Student: How does a binder grip a surface where acidic side chains, which favor water, lie beside small residues, nonpolar patches and exposed backbone? That is the problem at this site on the flagella cluster protein from Halobacteria.

The target sequence is: MDIDTEELRASLTPREENEAIKSYQNTVSVACPACGEPFDDLVVCKQNPTSLDLSKRLDLCVGVDDDKAYIFTHS

The starting nanobody, numbered sequentially along its chain, is: EVQLVESGGGVVQPGGSLRLSCAASGSTISNAILAWYRQAPGKQRELVALIQRSGTPASADSVKGRFTISRVNAKDTVYLQMNSLRPEDTALYYCYMWEKRGDRSGDYWGQGTLVTVSS

In silico complex, binder last:
Amino acid sequence: MDIDTEELRASLTPREENEAIKSYQNTVSVACPACGEPFDDLVVCKQNPTSLDLSKRLDLCVGVDDDKAYIFTHS
Amino acid sequence: EVQLVESGGGVVQPGGSLRLSCAASGSTISNAILAWYRQAPGKQRELVALIQRSGTPASADSVKGRFTISRVNAKDTVYLQMNSLRPEDTALYYCYMWEKRGDRSGDYWGQGTLVTVSS
Repeated sequence: MDIDTEELRASLTPREENEAIKSYQNTVSVACPACGEPFDDLVVCKQNPTSLDLSKRLDLCVGVDDDKAYIFTHS
Repeated sequence: EVQLVESGGGVVQPGGSLRLSCAASGSTISNAILAWYRQAPGKQRELVALIQRSGTPASADSVKGRFTISRVNAKDTVYLQMNSLRPEDTALYYCYMWEKRGDRSGDYWGQGTLVTVSS
């Protein structure tokens, strides 16, 4: 994935962080770098492997940068 | 060293207006991401407005139509015009700048300016 992940995160609202993930909310309709549509949340996986519990069915766009997975959720 | 200094906060009645200023020193703002975040007591910090490096502004839905971010590059200053203020806008407002020069990047935060909306 050839996006500047630091620039992307600078446009988002930080939410949760723990040992496994750092999540961000997209409150300003930033476009998803993979599909071009606005995304809801970005989850950055800090561990390899990482397990995510989703409470509902979501469409996902996934990229990898600096050996970390970047997961963009879409409703 | 890059420093951001906010000003313009205060106490205002509901429906009122305030203009926040953020003066940058140690770097130019012309090619940076510039933003205003806020944090209310007991809540997480949230992005309320930003200017992308392209110059395109955006604001969060919660303040859309009421808050406008702008910048004056010659003064290295970014502004937040806040109109039609509501009690839920009460928060500490932070100026934020992200820049990339060459192969390095940095982000910088101001100390915050308090906005209180109460009758």

Tutor: All structures and binding outcomes here are computational predictions, not measurements. The nanobody's CDRs face target D4 and a helix bearing E6, E7, A10 and S11, while its framework meets L12, T13, R15 and V28. Each variant is compared with the incumbent, the best design so far.

Student: What does W98E do in the binder's CDR3?

Tutor: It ranks lower. W98 rests against target E6, E7 and A10, whereas the glutamate variant has no reliable pose. Trading a broad ring for a negative charge beside acidic residues probably costs packing and adds repulsion.

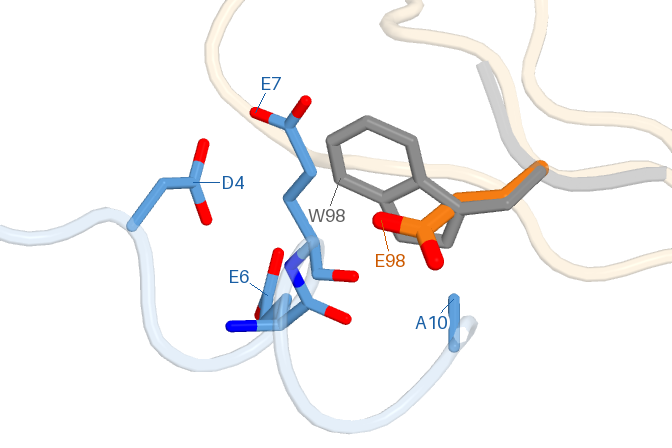
W98E is overlaid on the earlier pose near D4, E6, E7 and A10, with the old side chain gray, the new one orange and target residues blue. Dashes in these pictures mark polar contacts in a single prediction; the text goes by what most predictions agree on, which may be fewer bonds.

Student: And S59Y+R104I, in CDR2 and CDR3?

Tutor: Predicted affinity increases, making this the incumbent. Tyrosine 59 only grazes target T27 and V28, as serine did, and position 104 makes no lasting contact either way. Binder A58 newly meets V28, which may help, but neither mutation can be credited alone.

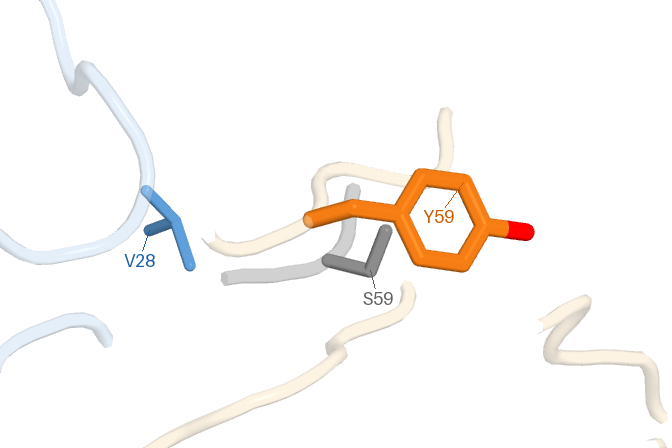
S59Y is shown with target V28.

Student: What about S105Y in CDR3?

Tutor: It ranks far lower. Serine hydrogen-bonds to target E6, and with tyrosine the model finds no convincing complex. The rigid ring may be too bulky here.

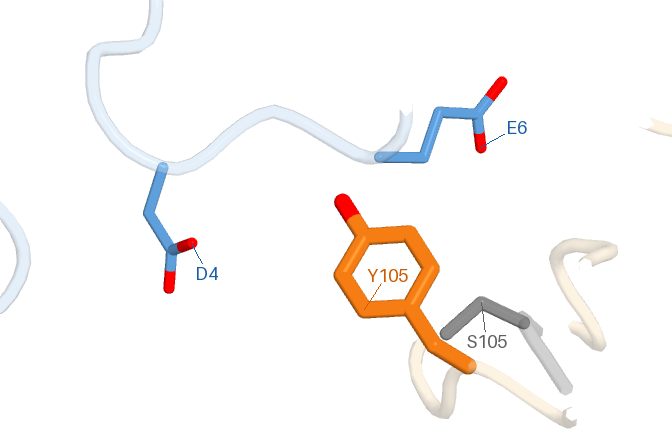
S105Y is shown with target D4 and E6.

Student: How does L50K fare in CDR2?

Tutor: Predicted affinity decreases sharply. Leucine lies against target S11 and V28, but lysine leaves the pose uncertain. Although the target is acidic, this patch is uncharged, so burying a charge is probably costly.

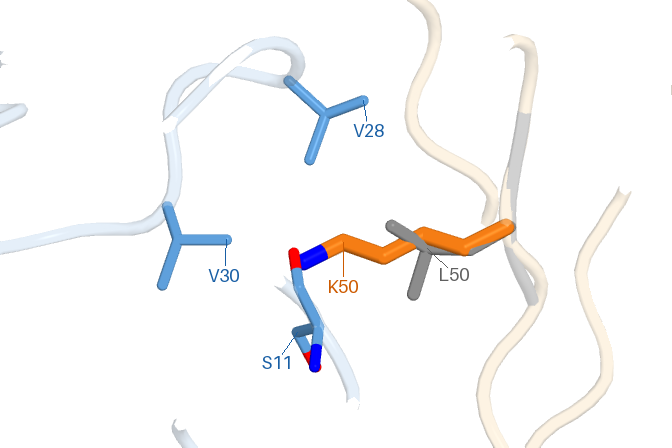
L50K is overlaid on the earlier pose near target S11, V28 and V30.

Student: Suppose position 98 stays aromatic, with W98F?

Tutor: That ranks far lower, with no dependable pose. Phenylalanine's smaller ring may not reproduce the way tryptophan covers target E6, E7 and A10.

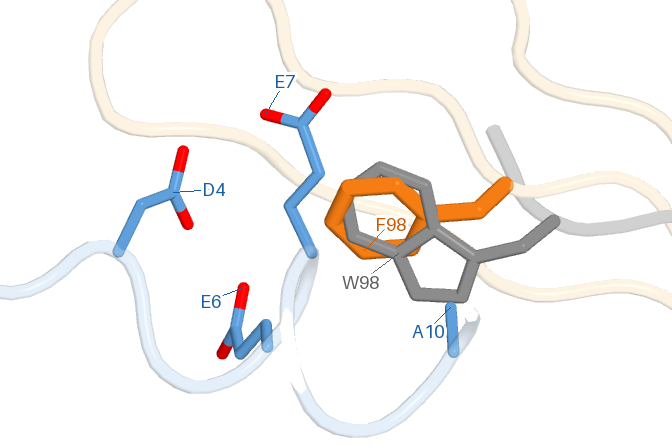
W98F is shown with target D4, E6, E7 and A10.

Student: And W98L?

Tutor: Again predicted affinity decreases steeply, and no trustworthy arrangement emerges. Leucine is hydrophobic but lacks the flat face that tryptophan lays on the helix.

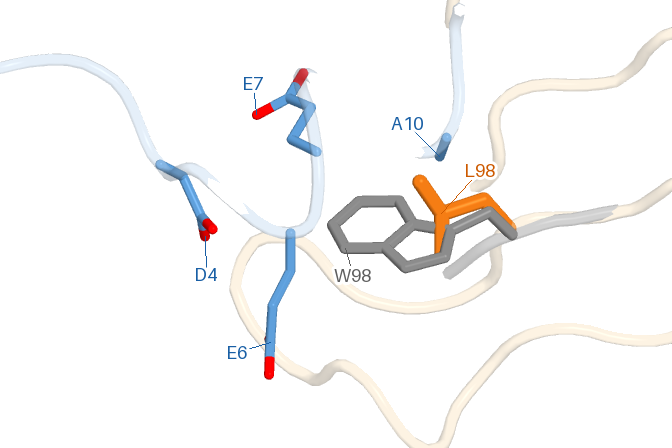
W98L is overlaid on the earlier pose near target D4, E6, E7 and A10.

Student: What happens with W98H?

Tutor: This too ranks far lower, without a credible pose. Histidine offers a ring and an NH group, as tryptophan does, but is smaller and more polar. Together, these variants suggest that the helix needs the full indole surface.

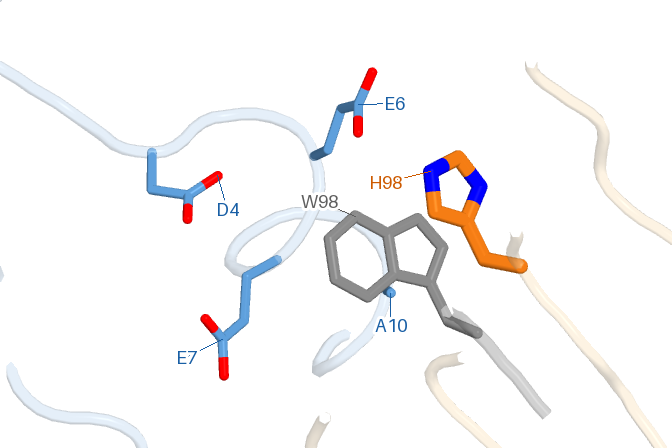
W98H is shown with target D4, E6, E7 and A10.

Student: How about I33W in CDR1?

Tutor: Predicted affinity decreases greatly. Isoleucine touches target E7, while the tryptophan variant cannot be placed with confidence. There may be too little room against the helix for so large a ring.

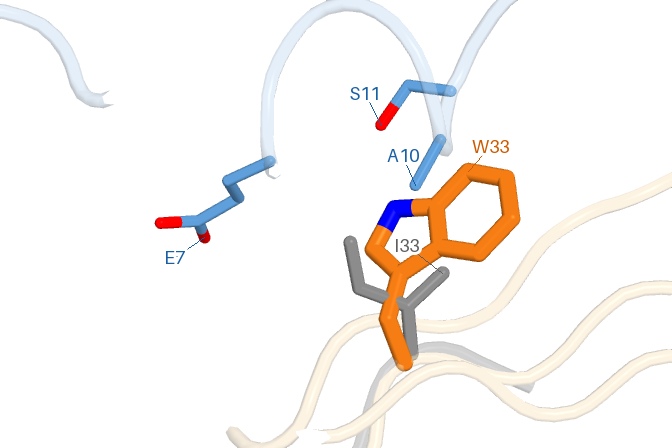
I33W is overlaid on the earlier pose near target E7, A10 and S11.

Student: What does P57L do in CDR2?

Tutor: It ranks higher and becomes the incumbent, keeping S59Y+R104I. Neither proline nor leucine touches the target consistently, and binder L50 loses its contact with V28. The contacts do not explain the gain, though removing proline might relax the loop.

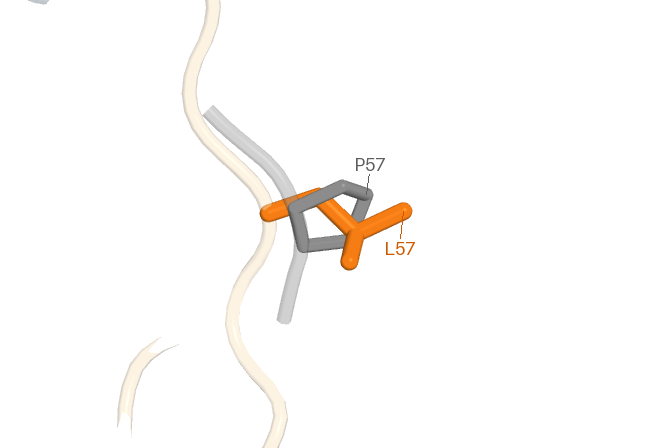
P57L is shown with no target residue near enough to draw.

Student: And R53P, in the same loop?

Tutor: There is a large decrease in predicted affinity, and the pose becomes unreliable. Arginine leans on target E7 and forms a salt bridge with it. Proline cannot supply that charge and may also distort CDR2.

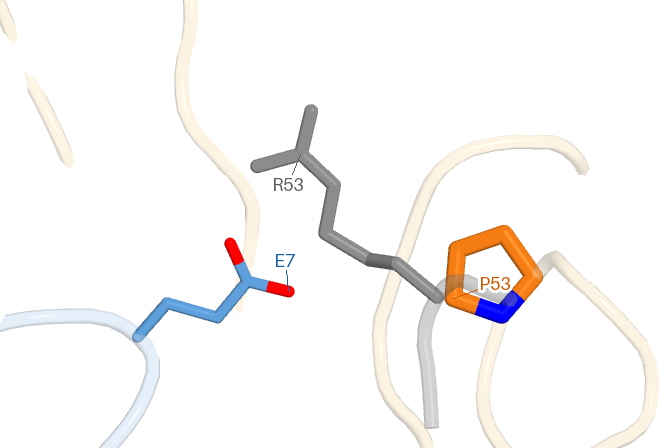
R53P is overlaid on the earlier pose near target E7.

Student: What if the mutations are I33R+R53S?

Tutor: The pair ranks far lower. Both original residues contact target E7, and no convincing complex remains. Arginine at 33 apparently cannot replace the lost salt bridge, but either mutation, or both, could be responsible.

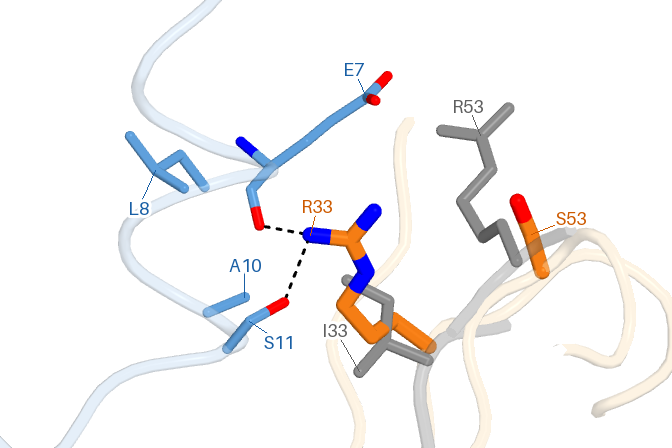
I33R+R53S is shown with target E7, L8, A10 and S11.

Student: How does I33L compare?

Tutor: Predicted affinity increases greatly, and this becomes the incumbent. Where isoleucine met target E7, leucine also reaches A10 and S11. Elsewhere, binder Q52 gains a hydrogen bond to S11, R53 a salt bridge to D4, and Y37 a contact with T13, while Y96 loses its contact with A10. Leucine branches farther from the backbone, which may let the helix seat better.

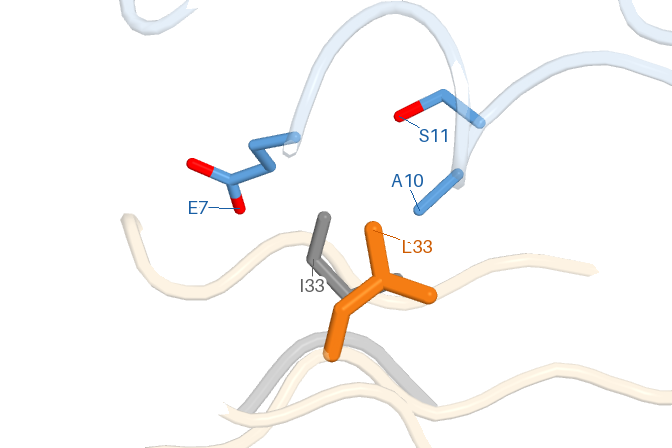
I33L is shown with target E7, A10 and S11.

Student: What about I29V in CDR1?

Tutor: It ranks about level, so the incumbent stays. Neither side chain engages the target steadily, so removing a carbon probably matters little.

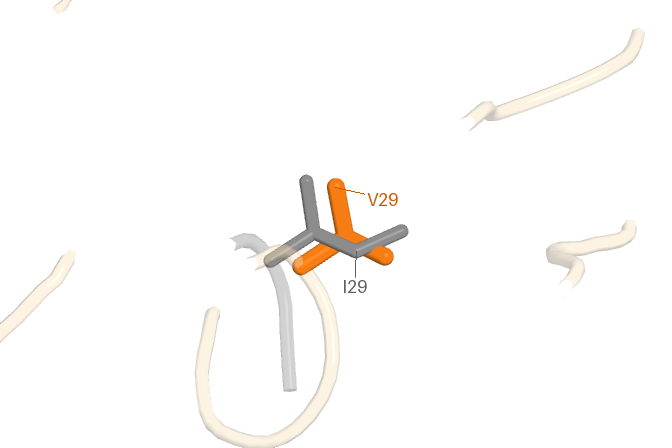
I29V is shown with no target residue near enough to draw.

Student: And S105Q in CDR3?

Tutor: Predicted affinity is essentially unchanged, and the mutation is not kept. In this incumbent, serine only brushes target E6, whereas glutamine rests against it. A flexible polar chain seems to fit where tyrosine did not, but added contact brings no clear benefit.

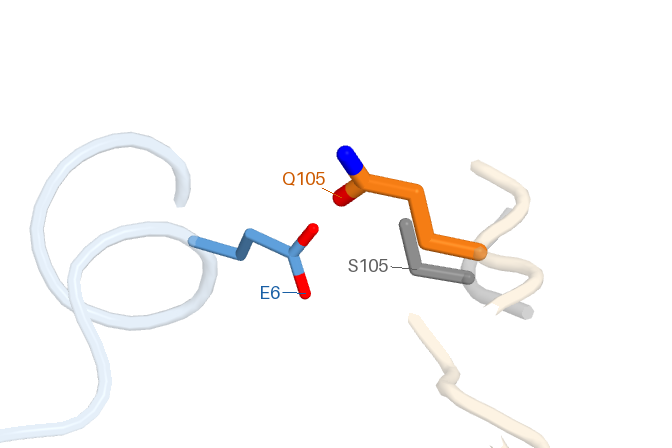
S105Q is shown with target E6.

Student: What does L50D do in CDR2?

Tutor: It ranks far lower. Leucine sits against target S11, and aspartate yields no reliable pose. Since lysine also fared badly, this position probably needs nonpolar contact and resists either charge.

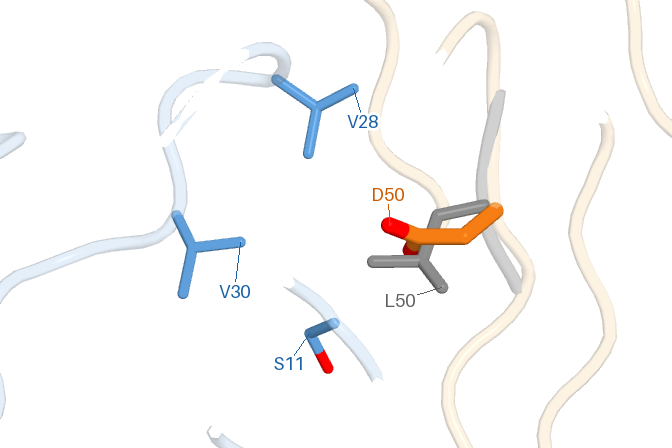
L50D is overlaid on the earlier pose near target S11, V28 and V30.

Student: And S30E in CDR1?

Tutor: Its rank barely moves, and the incumbent stands. Neither residue makes persistent target contact, which may be why a negative charge is tolerated here.

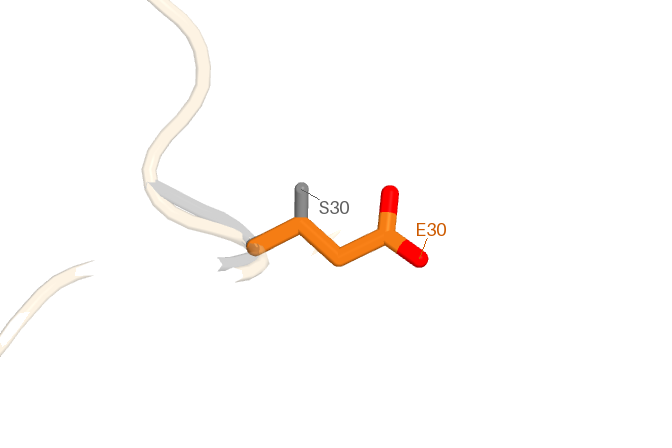
S30E is shown with no target residue near enough to draw.

Student: Which design is best overall?

Tutor: The one carrying I33L+P57L+S59Y+R104I. It ranks far higher than the start, and its interface is predicted with confidence.

Its sequence is: EVQLVESGGGVVQPGGSLRLSCAASGSTISNALLAWYRQAPGKQRELVALIQRSGTLAYADSVKGRFTISRVNAKDTVYLQMNSLRPEDTALYYCYMWEKRGDISGDYWGQGTLVTVSS

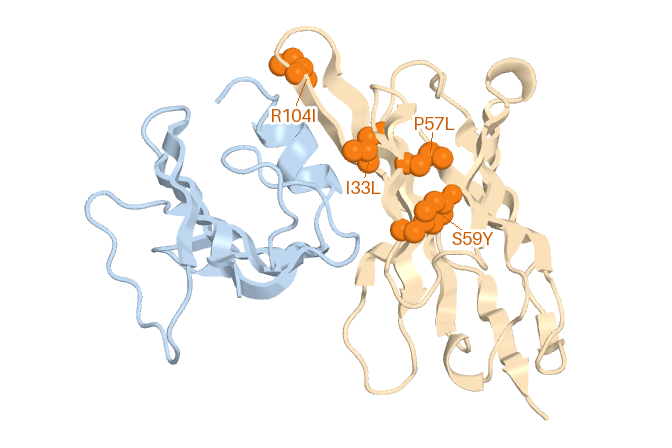
The whole final complex shows the target in pale blue, the binder in pale orange and the side chains that differ from the start as orange spheres.

Student: So what does this target want from a binder?

Tutor: The predictions favor nonpolar side chains of the appropriate shape against the helix: tryptophan at binder 98 over target E6, E7 and A10, leucine at 33 over E7, A10 and S11, and leucine at 50 against S11. Polar partners surround them, with binder R53 pairing with D4 and E7, K100 with D4 and E6, and Q52 with S11.

The framework contacts were not tested by mutation, but they extend the modelled interface. Binder Y37 hydrogen-bonds to the backbone of target L12, R45 and L47 make backbone hydrogen bonds with R15, T13 and T27, and Q44 rests on R15. Binder L47 and CDR2's A58 cover target V28.

The predictions disfavor smaller residues at 98, charge at 50, large rings at 33 or 105, and losing the arginine at 53.